Biochemist: The target is a bacterial tRNA-specific adenosine deaminase, with this sequence: MREAIAAARQAPAHGDVPIGAVLLDASGVVVGAGHNTVERDGDATAHAELHALRQASATLGDKFVGGTLVVTIEPCTMCAGAAVLARVDRIVFGAAEPKTGAVVSLWDVVRDPRLNHRIEVLGPWDLSDQVAAECGELMRTFFRTLR

The starting minibinder is: DRELREDLRLIRRIARKVESPRIRRELRELARELRRRSRSFEELSDELLDIAREWAREAAENYDYYDNWEEDYAIADDFSALRRRFRRRAARQQ

Computed backbone of the complex, before any changes:
Amino acid sequence: MREAIAAARQAPAHGDVPIGAVLLDASGVVVGAGHNTVERDGDATAHAELHALRQASATLGDKFVGGTLVVTIEPCTMCAGAAVLARVDRIVFGAAEPKTGAVVSLWDVVRDPRLNHRIEVLGPWDLSDQVAAECGELMRTFFRTLR
Amino acid sequence: DRELREDLRLIRRIARKVESPRIRRELRELARELRRRSRSFEELSDELLDIAREWAREAAENYDYYDNWEEDYAIADDFSALRRRFRRRAARQQ
């Protein structure tokens, strides 16, 4: 999670919401990383999770990346669906997303029994108090400063 | 009991922040069940998750999504913190 948080902190420099993601292989090595670049790139789909998945696929030479997607905030439906397509084994997220969250909060699009691949999900309730608080503070601080 | 007092403090903090009378009522019932010790922490965790999902759905349906971002993230974080406390105790029971 620490690398995902560090990635997230880069996004506000270009006016983006501070969301960061890494993909870890089975050995815990980072094989993909990204942060939110929606505003920077002018691309509504330029989410941290997609950057991490795309980079991991390039690094591994495989469209099916496996491993653990670690993200500072709960994935939306687009990114949750992308993780299923990439055959991610586990998602770990640091803070719940009540407005768009698609693995726990509003939907569950990665564990539905109709899927041909299902993903294990760990949330802020599975993390240390400090790590979960840090992820939550990223979002709260960013929106507080826009007032 | 110190753990119980902290759990109840978090429940009251969430209840003060949510605007829905229905969600507040469910939180009060959760507090009552917690005091009675009538449910396992696994069951309490699942019940809390259901309450949080109901709150998120109401927030998403009735919102100008512009004005309450900081407050909604704070509520979500409080739900997550309380659930973390319940899941830790559920794990110790196994």

Structural biologist: Every structure and binding outcome here comes from computation rather than measurement.

Biochemist: What happens to binding if we go with p.Arg53Tyr/p.Tyr73Phe in the binder?

Structural biologist: It is predicted to get much weaker. In the starting design, Arg53 hydrogen-bonds to the target's Val104 backbone, while Tyr73 nestles among the target's Ile73, Glu97, Pro98, Met139 and Phe143 and hydrogen-bonds to Glu97. Phenylalanine lacks the hydroxyl for that bond, but the mutant cannot be placed reliably, so neither swap can be singled out.

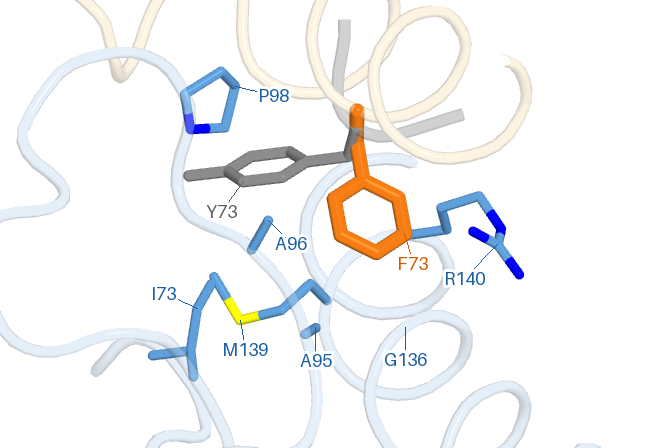
The p.Tyr73Phe site near target Ile73, Pro98 and Met139, with the old side chain gray, the new one orange and target residues blue. The close-ups each come from a single predicted structure, whose polar contacts are dashed; the discussion ignores those that don't recur across predictions.

Biochemist: What's the likely effect of p.Ala56Ile/p.Trp69Tyr?

Structural biologist: Likely no real change in predicted binding, so the parent sequence stays. Isoleucine extends position 56's reach from the target's Pro98 to Ser105 and Leu106, and tyrosine keeps tryptophan's contacts with target Lys99 and Phe143. Binder Glu70 loses its salt bridge to Arg147, which may offset the extra packing.

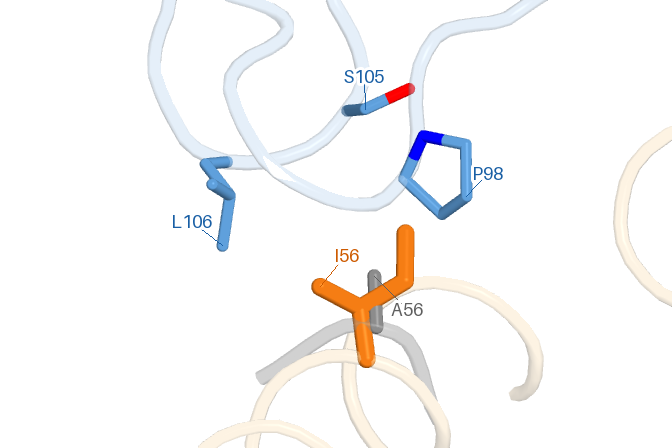
The p.Ala56Ile swap beside target Pro98, Ser105 and Leu106.

Biochemist: In short, what is the expected effect of p.Trp69Tyr/p.Arg87Lys?

Structural biologist: It is expected to enhance binding, and this mutant becomes the parent sequence. Tyr69 still lies against the target's Lys99 and Phe143. Lys87, like arginine, rests on target Trp125 and pairs with Asp126. Both swaps are conservative, and the unchanged contacts don't explain the gain.

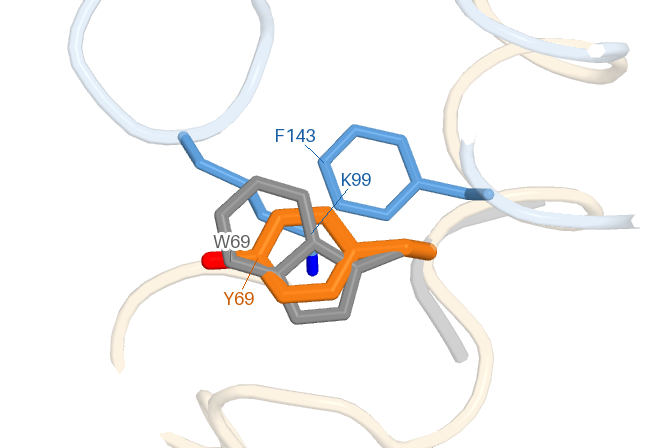
The p.Trp69Tyr swap with target Lys99 and Phe143.

Biochemist: Could p.Ala56Ser/p.Tyr65Asp weaken the interaction?

Structural biologist: Unlikely; the prediction is that it strengthens it, so both swaps carry forward. Ser56, in the third helix, keeps alanine's contact with target Pro98, hydrogen-bonds to its backbone and touches Ser105. Binder Ala60 and Tyr63 also settle against the target's Lys99 and Thr100. Loop position 65 has no lasting target contact either way. The small hydroxyl plausibly anchors the helix, though Asp65 could help indirectly.

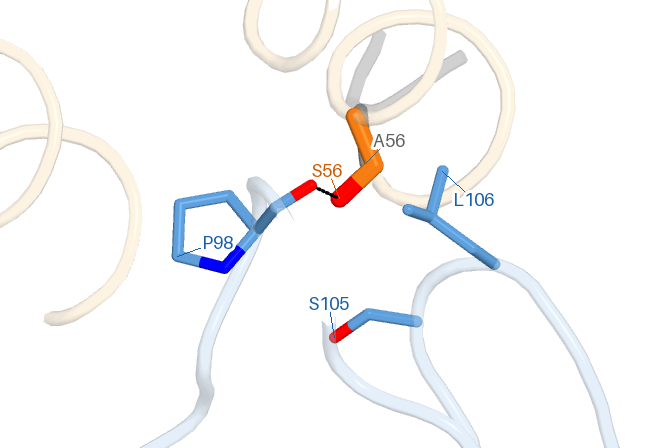
The p.Ala56Ser swap beside target Pro98, Ser105 and Leu106.

Biochemist: Any binding benefit from p.Glu70Gln/p.Asp77Glu?

Structural biologist: None; it's a predicted liability, and we keep the parent sequence. Gln70, in the fourth helix, still touches the target's Arg140 and Arg144 but loses the salt bridge to Arg144. Glu77 retains the bridge to Arg140 and adds contact with Gly136, while binder Ser56 loses its backbone bond. Removing an acid opposite these arginines is a plausible cost.

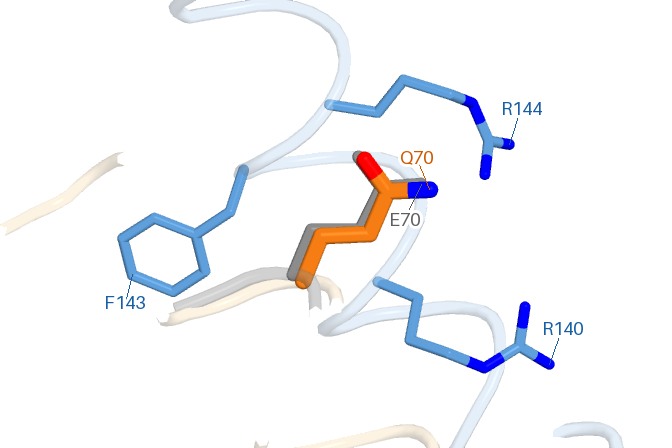
The p.Glu70Gln swap facing target Arg140, Phe143 and Arg144.

Biochemist: True or false: relative to the parent sequence, p.Arg57Ile/p.Ser80Met would favor binding.

Structural biologist: False; it is predicted to disfavor binding strongly. Position 57 only grazes target Leu106 with either residue. Met80 adds target Ala96 to serine's contacts with Pro124 and Trp125, and binder Leu49 meets Val104. However, the Ser56 hydrogen bond and Lys87 salt bridge both go. The longer methionine may nudge the binder out of position.

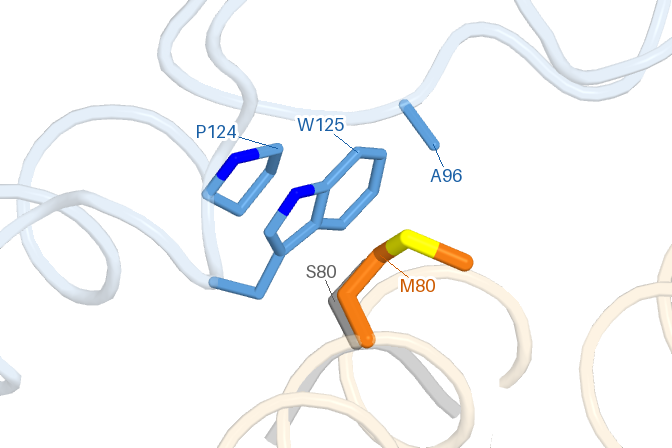
The p.Ser80Met swap among target Ala96, Pro124 and Trp125.

Biochemist: What happens with p.Ala60Gln/p.Arg88Ile?

Structural biologist: Modelled binding gets weaker. Gln60 touches the same target residues as alanine, Lys99 and Leu106, but Ile88 gives up arginine's salt bridge to Asp129 and leaves the interface. Binder Lys87 loses its bridge too, and Arg84 shifts its backbone bond from target Pro124 to Leu127. I infer that this acidic patch prefers positive partners.

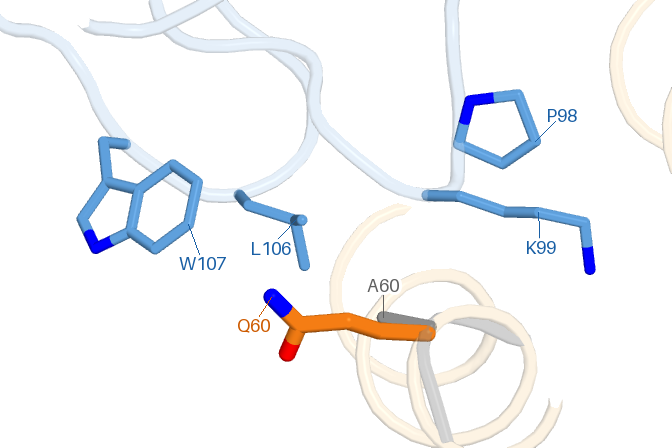
The p.Ala60Gln swap near target Pro98, Lys99, Leu106 and Trp107.

Biochemist: What's the likely effect of p.Ala74Leu/p.Arg84Trp?

Structural biologist: Likely a large loss in predicted binding. Ala74 only brushes the target's Arg140, whereas Arg84 bonds to the Pro124 backbone, lies against Trp125 and pairs with Asp129. Tryptophan cannot supply that charge, making it the natural suspect, but no dependable arrangement of the complex emerges to confirm this.

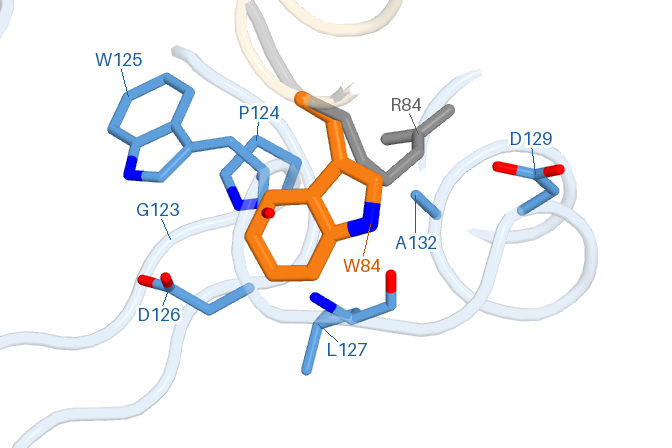
The p.Arg84Trp mutant overlaid on the parent's pose, near target Pro124, Trp125 and Asp129.

Biochemist: Briefly, what should we expect from p.Asn62Asp/p.Arg84Gln?

Structural biologist: It is expected to diminish binding. Asp62 turns a hydrogen bond with target Lys99 into a salt bridge. Gln84 stays against Trp125, but has only a hydrogen bond to Asp129 and trades the Pro124 backbone for that of Leu127. The binder's Ser56 bond and Lys87 bridge also disappear. The new charge pair apparently doesn't cover those losses.

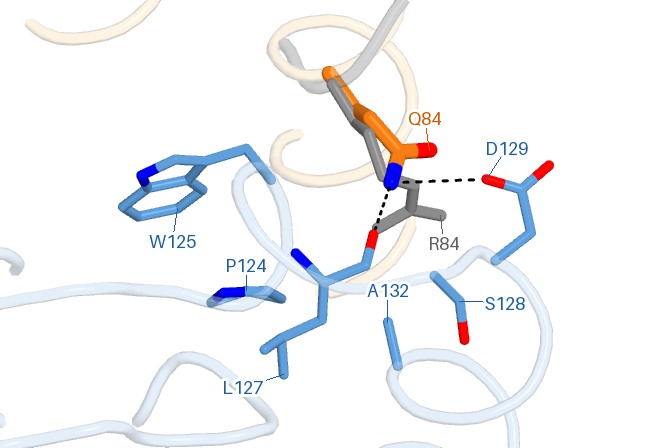
The p.Arg84Gln swap with target Trp125, Leu127 and Asp129.

Biochemist: Could p.Ser56Trp/p.Tyr69Trp weaken the interaction?

Structural biologist: Yes, the model has it weakening greatly. Trp56 still touches the target's Pro98 and Ser105 but loses serine's backbone hydrogen bond. Trp69 restores the original residue, with the same Lys99 and Phe143 contacts. I suspect the bulky ring at 56 fits poorly against this target loop, though the reversion may contribute.

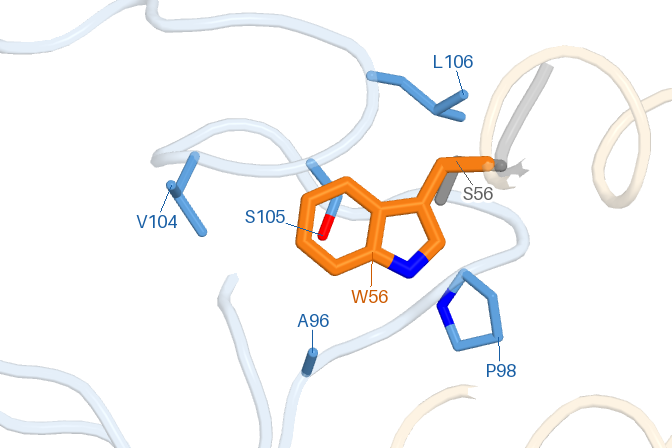
The p.Ser56Trp swap beside target Pro98 and Ser105.

Biochemist: Any benefit from p.Ser56Gln/p.Arg83Ala?

Structural biologist: None; it's a major liability in the prediction. Gln56 hydrogen-bonds to target Ser105 instead of the Pro98 backbone, and Ala83 hardly reaches Trp125, which arginine lay against. Binder Arg53 also loses its bond to Val104, and Ala60 parts from Lys99. Both helices seem to lose some grip.

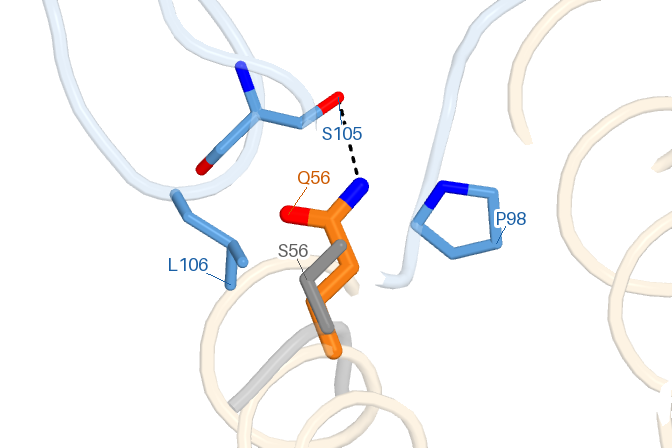
The p.Ser56Gln swap with target Pro98, Ser105 and Leu106.

Biochemist: True or false: p.Ser56Gln/p.Tyr69Met would favor binding.

Structural biologist: False; predicted binding falls sharply. Met69 keeps tyrosine's contacts with target Lys99 and Phe143, and Gln56 again switches its bond to Ser105. Binder Ala59 loses a backbone hydrogen bond with Lys99, and Ala60 leaves Lys99 and Leu106. Both Gln56 mutants fare badly, suggesting that glutamine unseats the third helix, although it never appears alone.

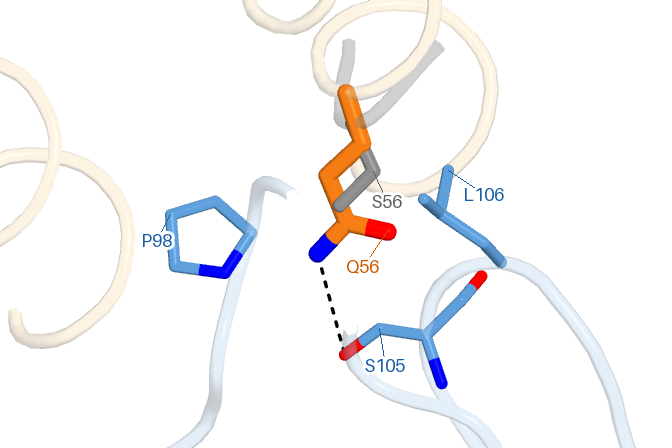
The p.Ser56Gln swap near target Pro98, Ser105 and Leu106.

Biochemist: What happens if we go with p.Asn62Arg/p.Asn68Ser?

Structural biologist: Predicted binding improves, giving a new parent sequence. Asn68 has no steady target partner, but Ser68 hydrogen-bonds to the target's Lys99. Arg62 gives up asparagine's bond to that lysine and puts a positive charge near it, which would ordinarily be unfavorable. Serine is the easier explanation, but the swaps aren't separated.

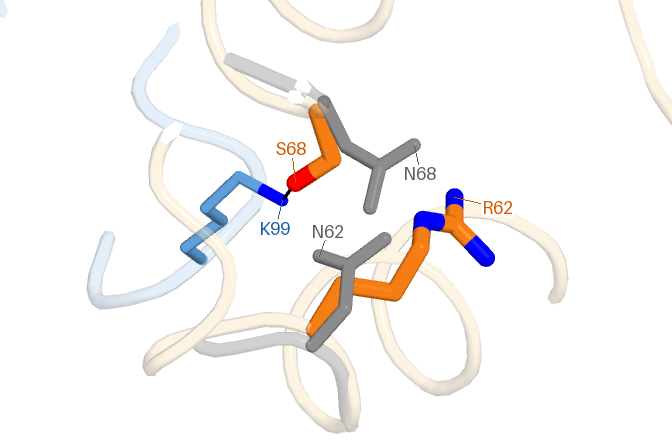
The p.Asn62Arg/p.Asn68Ser swaps around target Lys99.

Biochemist: What's the likely effect of p.Asp72Leu/p.Ala74Leu?

Structural biologist: Likely a loss in computed binding. Leu72 touches the target's Pro98 and Lys99 but cannot keep aspartate's salt bridge to the lysine. Leu74 makes fuller contact with Arg140 than alanine does. The binder's backbone bonds to Lys99 rearrange, and Ser56 loses its hydrogen bond. Hydrophobic contact seems a poor substitute for the charge pair.

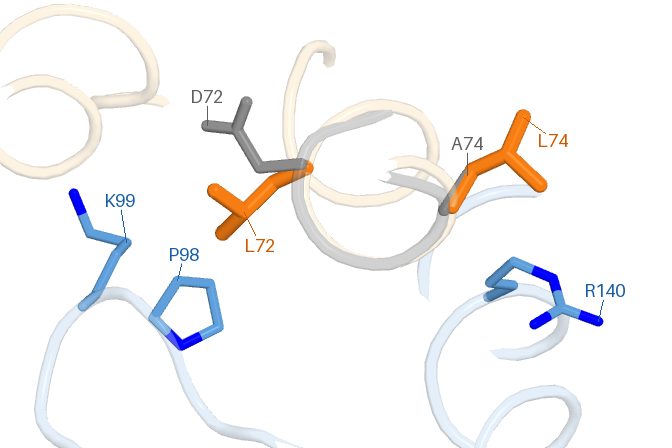
The p.Asp72Leu/p.Ala74Leu swaps with target Pro98, Lys99 and Arg140.

Biochemist: What is expected of p.Ser56Asp/p.Asp72Glu?

Structural biologist: It is expected to diminish binding greatly. Asp56 reaches target Leu106 but loses the bond to Pro98, since a carboxylate cannot normally donate to a backbone carbonyl. Glu72 keeps the salt bridge to Lys99 without aspartate's snug contact. Binder Ala60 and Tyr63 leave that loop, while Tyr66 gains target Phe143 and Leu146. Keeping the charge at 72 apparently isn't enough here.

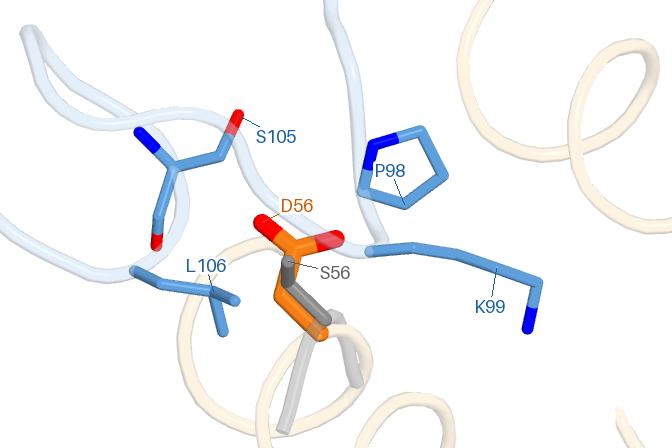
The p.Ser56Asp swap beside target Pro98, Lys99, Ser105 and Leu106.

Biochemist: Could p.Asp72Asn/p.Asp77Gln weaken the interaction?

Structural biologist: Yes, the predicted drop is large. Asn72 only skims the target's Pro98 and Lys99, while Gln77 touches Gly136 and holds Arg140 by just a hydrogen bond. Both salt bridges are gone, as is the Ser56 bond, despite new Lys99 contacts from binder Arg62 and Asp64. Neutral amides probably cannot stand in for these acids.

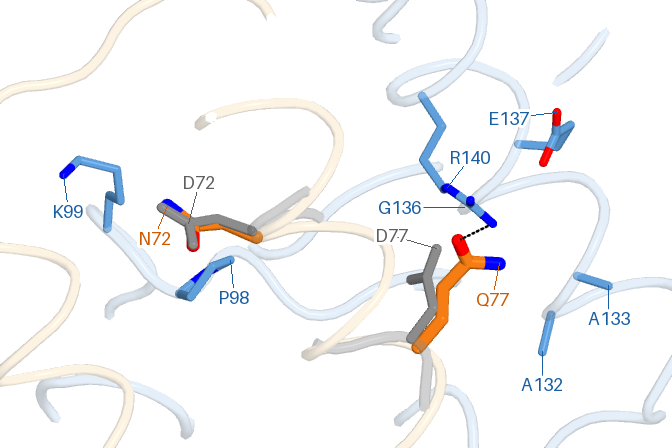
The p.Asp72Asn/p.Asp77Gln swaps near target Pro98, Lys99, Gly136 and Arg140.

Biochemist: Any binding benefit from p.Arg53Lys/p.Ser80Glu?

Structural biologist: No, it's a predicted liability. Lys53 touches target Val104 without arginine's hydrogen bond to its backbone. Glu80 keeps the Pro124 and Trp125 contacts, reaches Ala95 and Ala96, and bonds to the Ala96 backbone. The lost arginine bond may outweigh that, or, as with methionine, a longer residue at 80 may fit less well.

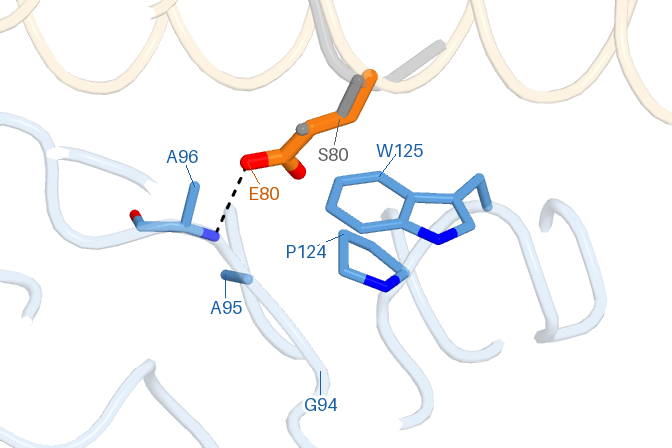
The p.Ser80Glu swap among target Ala95, Ala96, Pro124 and Trp125.

Biochemist: True or false: p.Tyr66Ile/p.Asp77Trp would favor binding.

Structural biologist: False; it is predicted to disfavor binding. Ile66 sits against the target's Phe143 and Leu146, where tyrosine only brushes Phe143. Trp77 meets Ala133 but abandons the salt bridge to Arg140. Binder Glu70 also loses touch with Arg140, and Lys87 loses its bridge. Again, added packing seems not to repay lost charge pairs.

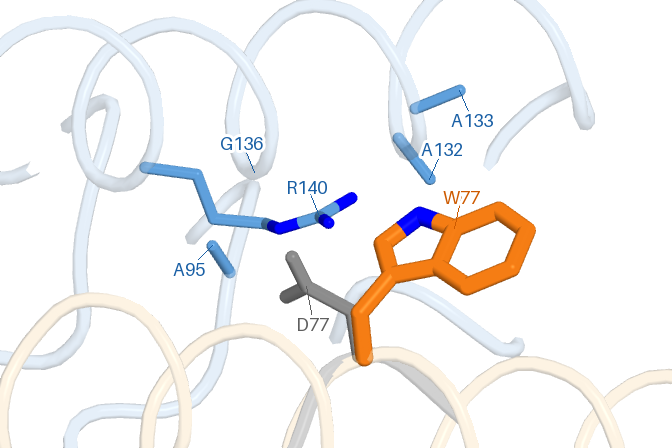
The p.Asp77Trp swap near target Ala133, Gly136 and Arg140.

Biochemist: Which design comes out best overall?

Structural biologist: The one carrying p.Ala56Ser/p.Asn62Arg/p.Tyr65Asp/p.Asn68Ser/p.Trp69Tyr/p.Arg87Lys. It is predicted to bind far better than the start, with a confidently modelled interface. Its sequence is: DRELREDLRLIRRIARKVESPRIRRELRELARELRRRSRSFEELSDELLDIAREWSREAAERYDDYDSYEEDYAIADDFSALRRRFKRRAARQQ

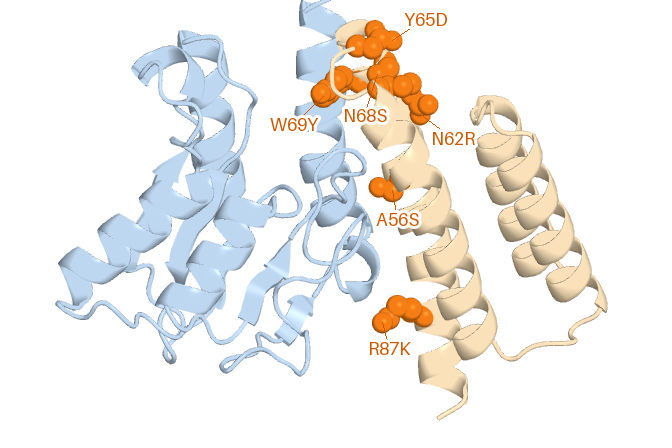
The whole final complex, with the target pale blue, the binder pale orange and side chains that differ from the start as orange spheres.

Biochemist: What does this target want from a binder?

Structural biologist: The predictions favor a close fit around the target's loop from Glu97 to Thr100. In the binder, that means a small hydrogen-bond donor at 56, Trp55, Ala59 and Ala76 against Pro98, and Ser68, Tyr69 and Asp72 around Lys99. Tyr73 supplies an aromatic ring and a bond to Glu97, and Arg53 holds the Val104 backbone.

Along the fourth helix, they favor complementary charges: binder acids at 70 and 77 facing the target's Arg144 and Arg140, then basic residues at 84, 87 and 88 facing Asp126 and Asp129. The binder's small Ser80 and long Arg83 cover target Trp125.

They argue against tryptophan, glutamine or aspartate at 56, longer residues at 80, and trading salt bridges for amides or hydrophobic bulk. Because every mutant pairs two swaps, these preferences for single positions remain inferences.